Scientist: The surface this antibody Fv covers is a mostly helical face of a DUF503 domain-containing protein from Thermanaerovibrio, where charged side chains lie among small serines and glycines.

The target sequence is: MTARGWIGYLKVDLLSSSFQTLKDRRSWIRSTLDQARGKFNVSVGDLSPDGAVTRVTLCFALAGSSSSDVEGRLGSLRSLVSRMAEDHGLEVLDFWEEVLCDDDI

The starting design is: VH: EVQLEQSGAELMKPGASVKISCKATGYTLSKYFIEWIKQRPGHSLEWIGEIFPKYNYIYYNEKVKGKVTFTADASSNTAYMQLSSLTSEDSAVYYCARPTGLDSYWGQGTTLTVSS VL: DIELTQSPATLSVTPGDSVSLSCRASQSVSKNLHWYQQKSHESPRLLIKYASTLESGIPSRFSGSGSGTDFTLSINSVETEDFGVYFCQQHFYYPSTFGGGTKLDIK

Modelled complex:
């Protein structure tokens, strides 16, 4: 019997009231993605639209050997992202989350 | 191998300040959170807060507001916690640790005794 | 702050017994509940992360279950090296908090 692998994905859309430049946006994104990796061992992506200083879209992916580990890490990751947003004047517009096992792919 | 090594035991008088160190080996400390935990004799563990050194992102538990200061030094791969205005309530073992979402590593603990 | 209530406070057992330790959260922490063992004069050791995931190097006689507010650490066939104090921890909400502990004594 083959052991089951689990995959977690989180996508977040944010709106900033505080960024003045694309450099501000890039700095916040880099810090947030680095902190997520520094706490949860996740793969990260910046999906933010070109030229839109106030809009941020991030994605995160992780693999694990149990649904409990994957679900727990995604929940903690949502909490971190929400905290980073609050601390820096961003509003979370939406979270989209998916947990899949080998059988779903 | 990953290790967190803390500074030695401290005997302090009320009103003084102390700085506890936590040196990381086997990885780059500034790229990861370090948490600090207090354990008074006969009490449970109390989470003090965390620091992400690369960006100096710090969260303090409200219960320790004004008591502690976190810093880190990338060149020595060492995190620090300073406690100020010491009282007998600060007598405890203090741990540094990496977050549970990663492989778990704890320092050996630093015993602080504050006596008049 | 999330309060974690552990019961019982102390549990005395004979090696070979199976035991369950309870941790109850004051509000849902989803699966963000971790279990530690602490022996006298030692740092805590992580046993179970995220409610039910066994940490690398921990014997399979340890297991965890639960989600939301009610969590259980189980030890199947307790060995003499298992006595000590067991703590639960949540980090779903800031600040992270720990339970008061359950002391596992050998009769």
């Amino acid at each position: 019997m083959t052991a089951r692998g689990w995959i977690g994905y989180l996508k977040v859309d944010l709106l900033s009231s505080s960024f003045q430049t694309l450099k501000d946006r890039r700095s916040w994104i880099r810090s947030t993605l680095d902190q997520a990796r520094g706490k949860f061992n996740v793969s990260v992506g910046d999906l933010s639209p070109d030229g839109a200083v106030t809009r941020v879209t991030l994605c995160f992916a992780l693999a694990g050997s149990s649904s409990s580990d994957v679900e727990g890490r995604l929940g903690s990751l949502r909490s971190l992202v929400s905290r980073m947003a609050e601390d820096h004047g961003l509003e979370v517009l939406d979270f989209w989350e998916e947990v899949l096992c080998d059988d779903d792919i | 191998e990953v290790q967190l090594e803390q500074s030695g035991a401290e005997l302090m008088k009320p009103g003084a300040s102390v700085k506890i160190s936590c040196k990381a080996t086997g990885y780059t400390l500034s790229k990861y959170f370090i948490e600090w935990i207090k354990q008074r004799p006969g009490h449970s563990l109390e989470w003090i807060g965390e620091i992400f050194p690369k960006y100096n992102y710090i969260y303090y538990n409200e219960k320790v507001k004004g008591k502690v200061t976190f810093t880190a030094d990338a060149s020595s791969n060492t995190a620090y916690m300073q406690l100020s205005s010491l009282t007998s309530e600060d007598s405890a073992v203090y741990y540094c640790a990496r977050p549970t979402g990663l492989d778990s590593y704890w320092g050996q603990g630093t015993t602080l005794t504050v006596s008049s | 702050d999330i309060e974690l209530t552990q019961s019982p406070a102390t549990l005395s057992v004979t090696p070979g017994d199976s035991v369950s330790l309870s941790c109850r959260a004051s509000q849902s922490v989803s699966k963000n509940l971790h279990w530690y063992q602490q022996k006298s004069h030692e740092s805590p050791r992580l046993l179970i992360k995220y409610a039910s995931t066994l940490e690398s190097g921990i014997p399979s006689r340890f297991s965890g279950s639960g989600s939301g507010t009610d969590f259980t650490l189980s030890i199947n066939s307790v060995e003499t090296e298992d006595f000590g104090v067991y703590f639960c921890q949540q980090h779903f909400y800031y600040p992270s908090t720990f339970g008061g502990g359950t002391k596992l004594d050998i009769k």

How does the antibody sit on that face?

Colleague: The heavy chain, H:, mainly covers the target from S31 to N41, plus R83 and M84. The light chain, L:, lies mostly along S66 to S79. Residues without a prefix are the target's, and numbering is sequential along each chain, not by an antibody scheme. All structures and binding effects here are computed predictions, not laboratory measurements.

Scientist: With the starting sequence as our working design, what does H:Y55L/H:Y59W do?

Colleague: It is predicted to diminish binding. In CDR-H2, H:L55 still touches S31 but gives up the tyrosine's packing and hydrogen bond with D34. H:W59 rests on R83 as its predecessor does. Losing a polar group at H:55 may matter, though the mutations cannot be judged separately.

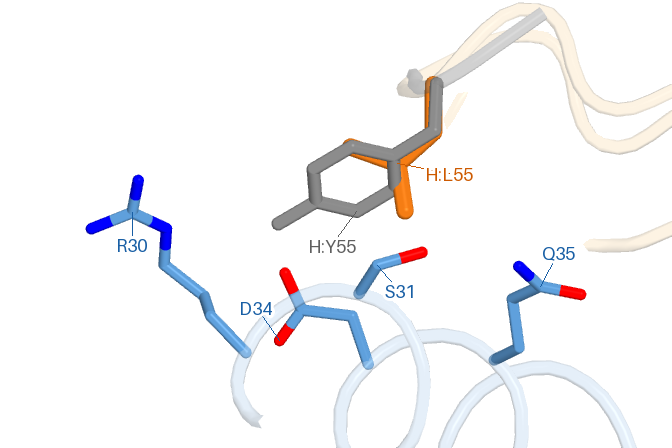
H:Y55L, with the old side chain in gray, the new in orange, and target residues S31, D34 and Q35 in blue. The close-ups each come from a single predicted structure, whose polar contacts are dashed; a bond that most other predictions lack is treated as absent in the text.

Scientist: What about L:T53I/L:F92S?

Colleague: The predicted effect is negative. Isoleucine in CDR-L2 stays against D69 but lacks the hydroxyl that bonds to S66. Serine in CDR-L3 keeps the backbone hydrogen bond to S79 but no longer covers G75. L:Y50 also loses touch with D69. Any of these losses could contribute.

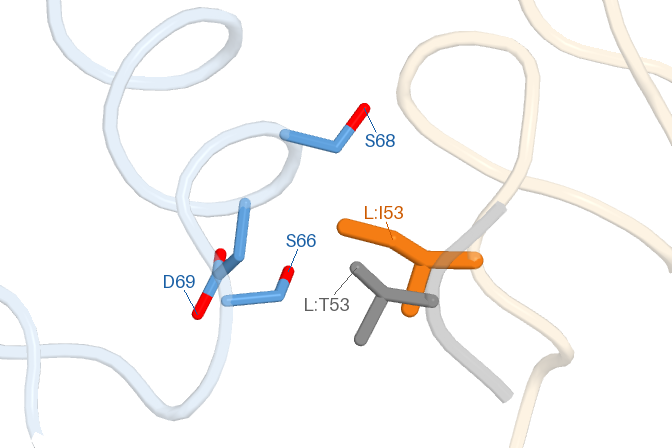
L:T53I beside target residues S66, S68 and D69.

Scientist: And L:K31T, in CDR-L1?

Colleague: Predicted binding is about unchanged. Lysine lies against S68, whereas threonine hydrogen-bonds to the backbone of S68 and G72. The exchange seems roughly even, and the working design stays as it is.

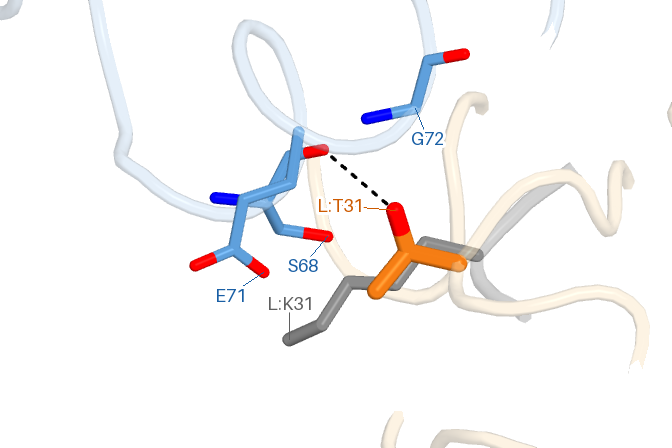
L:K31T with target residues S68, E71 and G72.

Scientist: How does H:L102R/L:F92S fare?

Colleague: This mutant is predicted to diminish binding sharply. In the working design, H:L102 of CDR-H3 sits against K39, F40 and N41, and L:F92 covers G75. The mutant has no reliable placement, so its contacts are unknown. Arginine's positive charge near K39 is one possible problem.

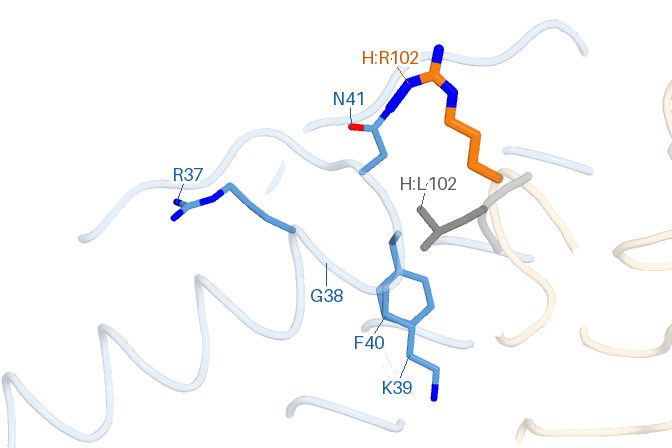
H:L102R near target residues K39, F40 and N41.

Scientist: What happens with L:K31T/L:H91Q?

Colleague: The pair is predicted to boost binding and enters the working design. L:T31 touches S68 and bonds to the backbone of S68 and G72. In CDR-L3, histidine only grazes K39 and S76, while L:Q91 makes a backbone hydrogen bond to S76. L:N32 gains a bond to the G72 backbone and L:Y94 meets S79, though L:T53 leaves D69. Since L:K31T alone is neutral, glutamine probably supplies the gain, by itself or together with threonine.

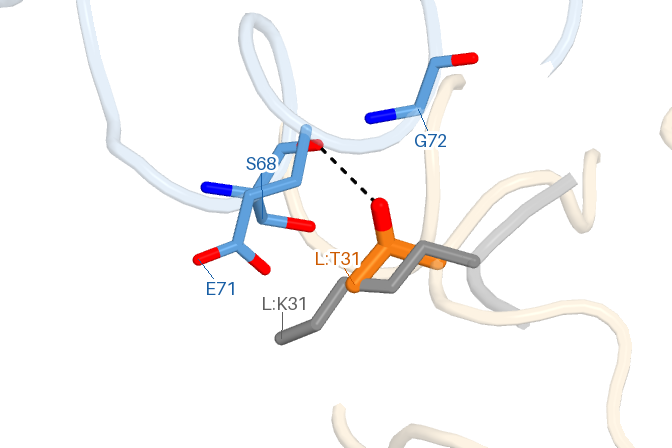
L:K31T alongside target residues S68, E71 and G72.

Scientist: What does H:Y32F/H:F52V do?

Colleague: Its predicted effect is strongly negative. Beforehand, H:Y32 of CDR-H1 lies on G38, and H:F52 of CDR-H2 on D34 and Q35. The mutations remove a hydroxyl and replace a ring with a short, branched side chain, but the resulting complex is too uncertain to show which matters.

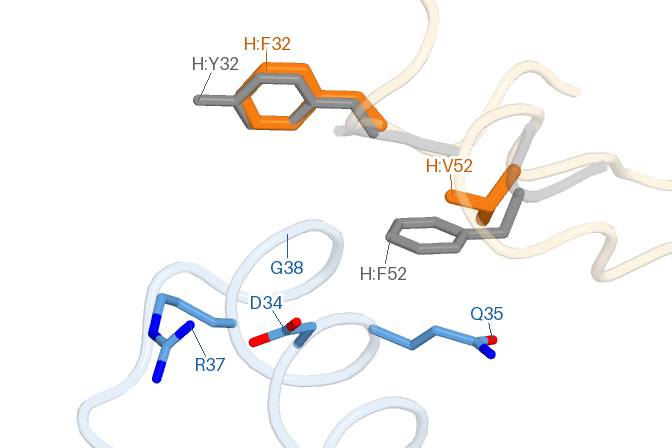
H:F52V and H:Y32F with target residues D34, Q35 and G38.

Scientist: And H:K31E/H:L102R?

Colleague: That is predicted to diminish binding. Position H:31 in CDR-H1 hardly reaches G38 with either side chain. H:R102 retains the leucine's contacts with F40 and N41 but loses K39. Repulsion between arginine and lysine would fit, although the glutamate may also contribute.

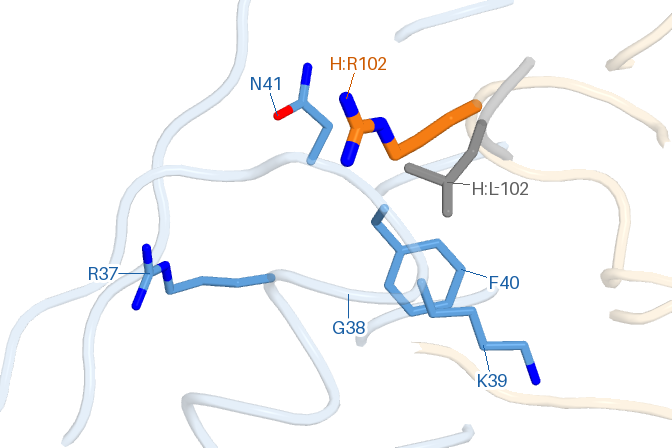
H:L102R beside target residues G38, K39, F40 and N41.

Scientist: What about H:Y55E?

Colleague: The predicted effect is essentially neutral, so tyrosine stays. Glutamate still touches S31 and forms hydrogen bonds with S31 and Q35, but it trades the tyrosine's bond and packing with D34 for a negative charge near that aspartate. Gains and costs plausibly cancel.

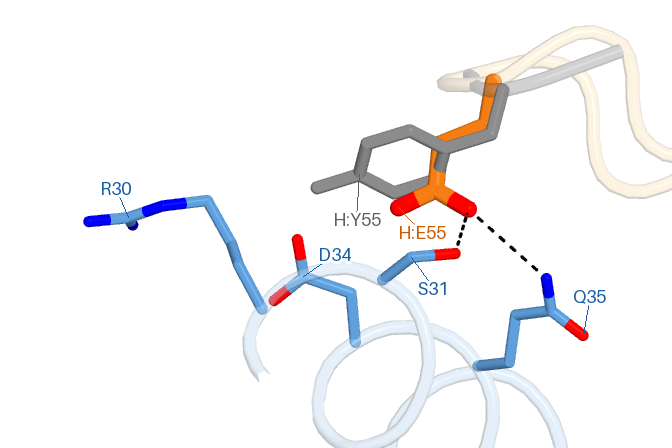
H:Y55E with target residues S31, D34 and Q35.

Scientist: How does H:F33L/H:K54N compare?

Colleague: It is predicted to diminish binding greatly. H:F33 in CDR-H1 rests on Q35 and K39, with its backbone bonded to that of G38, and H:K54 in CDR-H2 forms a salt bridge with D34. The mutant cannot be placed with confidence. The missing ring, the missing charge or both could be responsible.

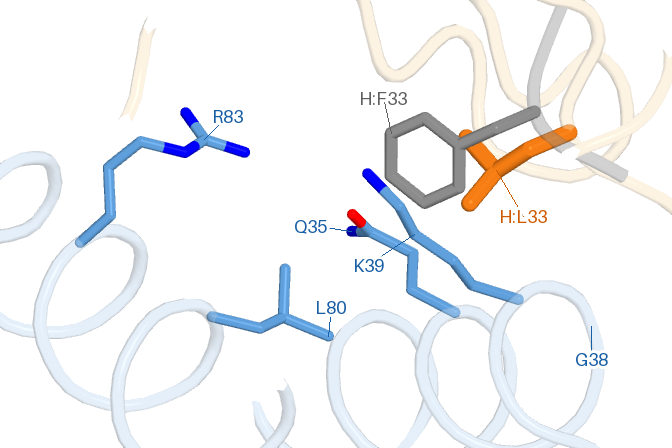
H:F33L among target residues Q35, G38 and K39.

Scientist: And H:F33S by itself?

Colleague: The predicted effect is strongly negative, and no dependable binding arrangement emerges. Here the position is isolated. Serine is probably too small and polar to replace a ring lying against the carbon-rich stems of Q35 and K39.

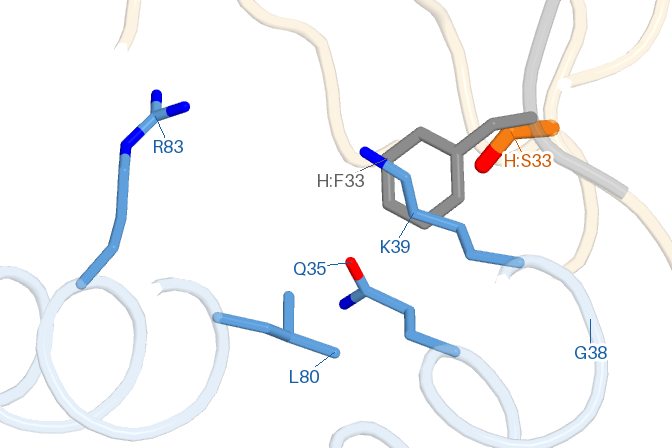
H:F33S with target residues Q35, K39 and L80.

Scientist: What does H:P99E do in CDR-H3?

Colleague: It is predicted to diminish binding severely. Proline sits against K39, and although glutamate might seem a natural partner for lysine, the mutant has no trustworthy pose. H:E50 already pairs with K39, so another acid may be unwelcome, or the loop may depend on proline's rigidity.

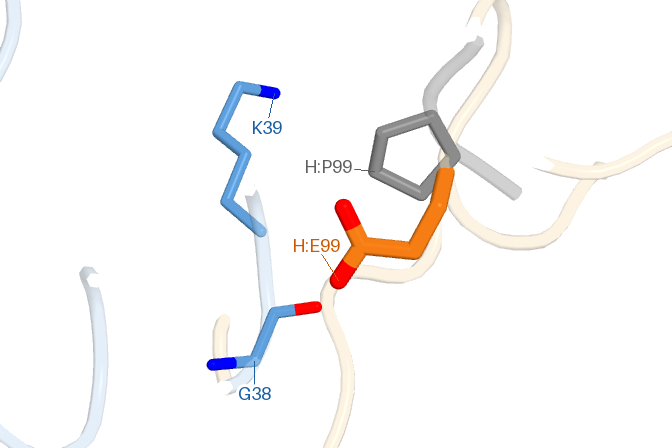
H:P99E next to target residues G38 and K39.

Scientist: What about L:Y94F, in CDR-L3?

Colleague: Predicted binding hardly moves, and the mutation is not kept. Phenylalanine loses the hydrogen bonds to K39 and R83 and the contact with S79, yet remains against R83. The hydroxyl appears to add little overall.

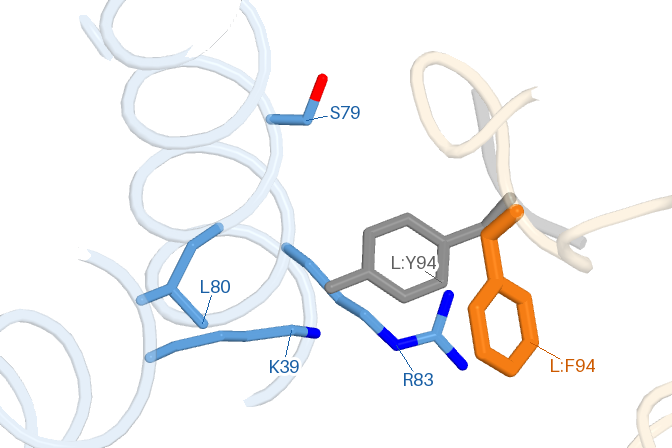
L:Y94F with target residues K39, S79 and R83.

Scientist: And L:T31K/L:T53L?

Colleague: For this pair, the predicted effect is negative. The restored lysine touches S68 without threonine's bonds to the S68 and G72 backbone. Leucine exchanges the S66 hydrogen bond for contact with D69. This polar patch may prefer small hydrogen-bonding groups, but each mutation's share is unclear.

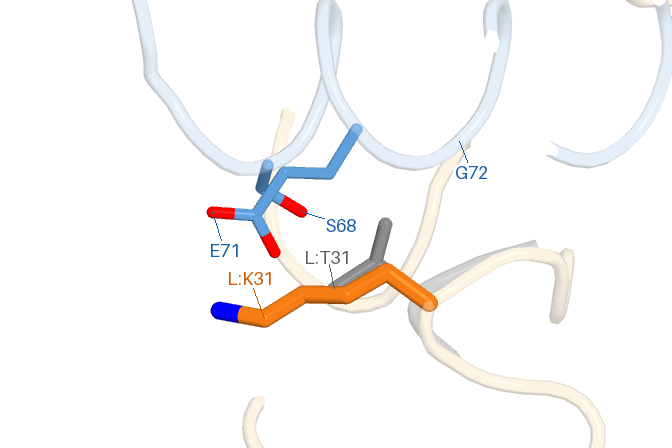
L:T31K near target residues S68, E71 and G72.

Scientist: How does L:F92L fare?

Colleague: It is predicted to boost binding, and the working design takes it on. Like phenylalanine, leucine covers G75 and makes the backbone hydrogen bond to S79, so the contacts do not explain the gain. It may simply fit better over the glycine.

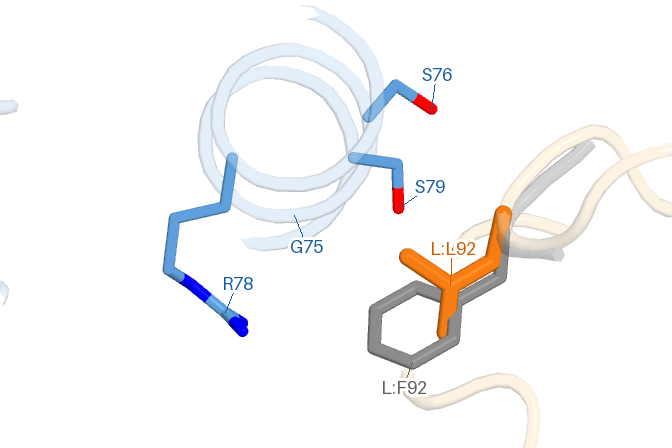
L:F92L beside target residues G75, S76 and S79.

Scientist: What happens with L:N32R/L:T53S?

Colleague: A large negative effect is predicted. L:N32 in CDR-L1 bonds to S76 and the G72 backbone, and L:T53 to S66, but the mutant's contacts cannot be reliably assigned. Serine retains a hydroxyl, so I suspect bulky arginine crowds the helix, though this pair cannot establish that.

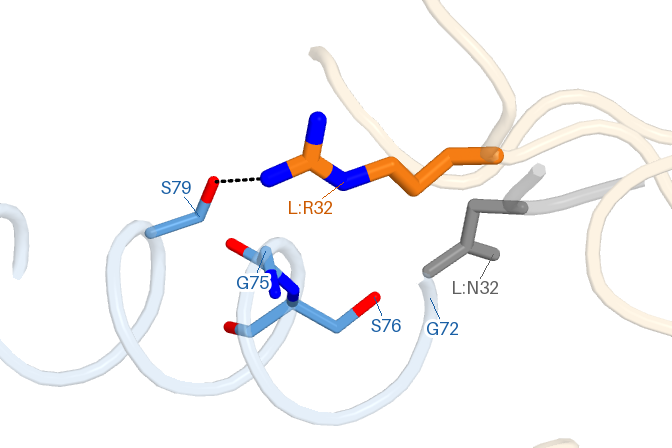
L:N32R with target residues G72, G75 and S76.

Scientist: And H:Y32H/H:F33N?

Colleague: This mutant is predicted to diminish binding substantially. Histidine only brushes G38, where tyrosine packs. Asparagine still touches Q35 and K39 and bonds to Q35, but the backbone bond with G38 disappears. The antibody shifts, separating H:Y57 from Q35, H:L102 from K39 and L:Y50 from D69. That is consistent with H:F33 helping to seat the whole binder, although both positions change.

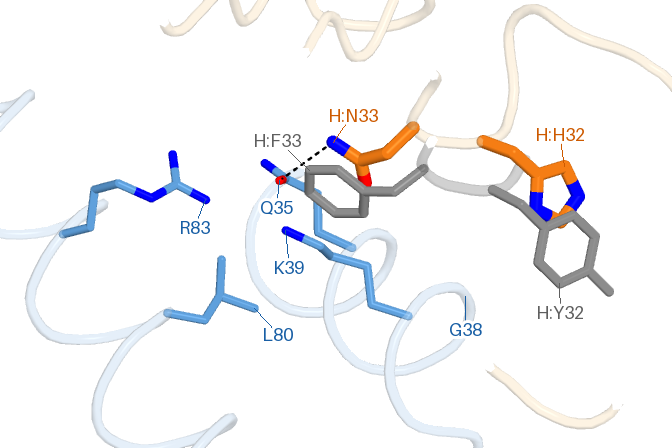
H:F33N and H:Y32H with target residues Q35, G38 and K39.

Scientist: What about H:F52N/H:S104D?

Colleague: The predicted effect is positive, so both join the working design. H:N52 keeps the contact with Q35 and drops D34, while H:104 in CDR-H3 has no consistent target contact before or after. H:F33 now reaches L80 and H:Y55 reaches Q35. Meanwhile, H:F33 loses its backbone bond to G38, and K39 loses the H:L102 contact and the L:Y94 hydrogen bond. The loops may settle more favorably, but the contacts neither clearly explain the gain nor single out either mutation.

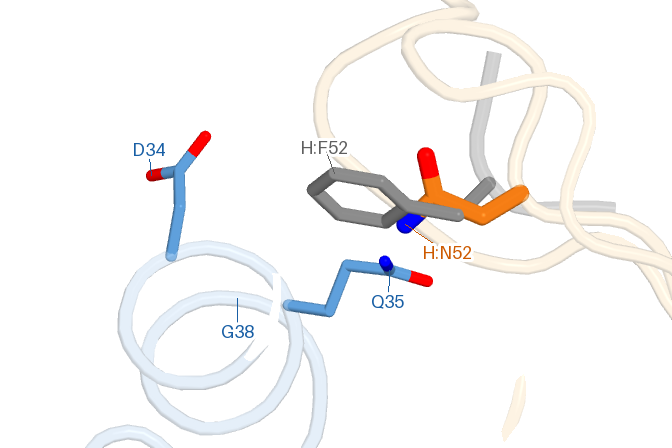
H:F52N near target residues D34, Q35 and G38.

Scientist: How does L:T31Y/L:Y94Q compare?

Colleague: It is predicted to diminish binding. L:Y31 lies against S68 and E71 but lacks threonine's bonds to the target backbone. L:Q94 touches only R83, whereas tyrosine also covers S79 and L80. Either loss could account for the decline.

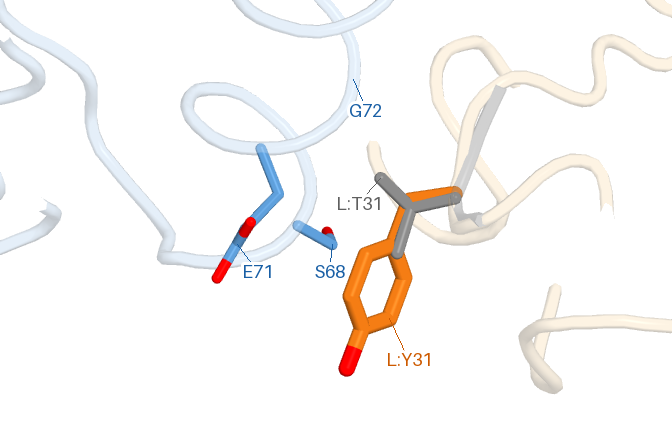
L:T31Y beside target residues S68, E71 and G72.

Scientist: Which design comes out best overall?

Colleague: The one carrying H:F52N/H:S104D/L:K31T/L:H91Q/L:F92L. Its predicted binding is far better than the starting design's, and its interface is modelled with confidence.

Its sequence is: VH: EVQLEQSGAELMKPGASVKISCKATGYTLSKYFIEWIKQRPGHSLEWIGEINPKYNYIYYNEKVKGKVTFTADASSNTAYMQLSSLTSEDSAVYYCARPTGLDDYWGQGTTLTVSS VL: DIELTQSPATLSVTPGDSVSLSCRASQSVSTNLHWYQQKSHESPRLLIKYASTLESGIPSRFSGSGSGTDFTLSINSVETEDFGVYFCQQQLYYPSTFGGGTKLDIK

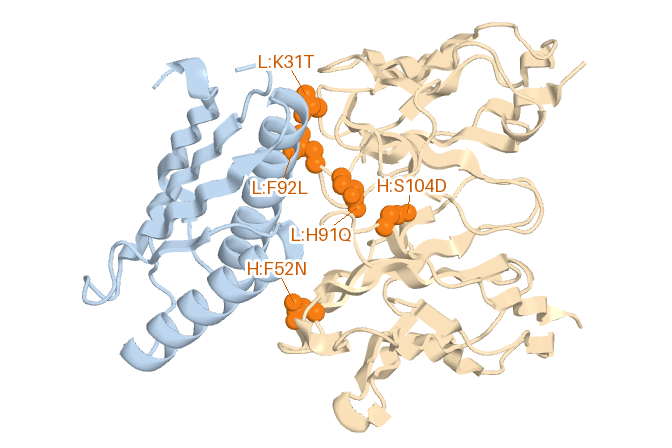
The whole final complex, with the target pale blue, the binder pale orange, and side chains that differ from the start as orange spheres.

Scientist: So what does this target want from a binder?

Colleague: On the heavy chain, the predictions favor an aromatic ring at H:33 against Q35, K39 and L80, and proline at H:99 against K39. Single mutations support these most directly. Around them, the best model pairs opposite charges, H:E50 with K39 and R83 and H:K54 with D34. It also places H:Y32 on G38, H:Y57 and H:Y59 on R83, and a hydrogen-bonding side chain at H:55. H:N52 and H:D104 are favored as a pair.

On the light chain, they favor compact polar residues along the serine- and glycine-rich helix: L:T31, L:N32 and L:Q91, bonding around S68, G72 and S76. Packing comes from L:Y50, leucine at L:92 over G75, and an aromatic ring at L:94 against R83.

They argue against a small polar residue at H:33 or glutamate at H:99. With less certainty, because those mutations come in pairs, they also discourage arginine at H:102 or L:32, serine at L:92, and hydrophobic replacements for threonine at L:53.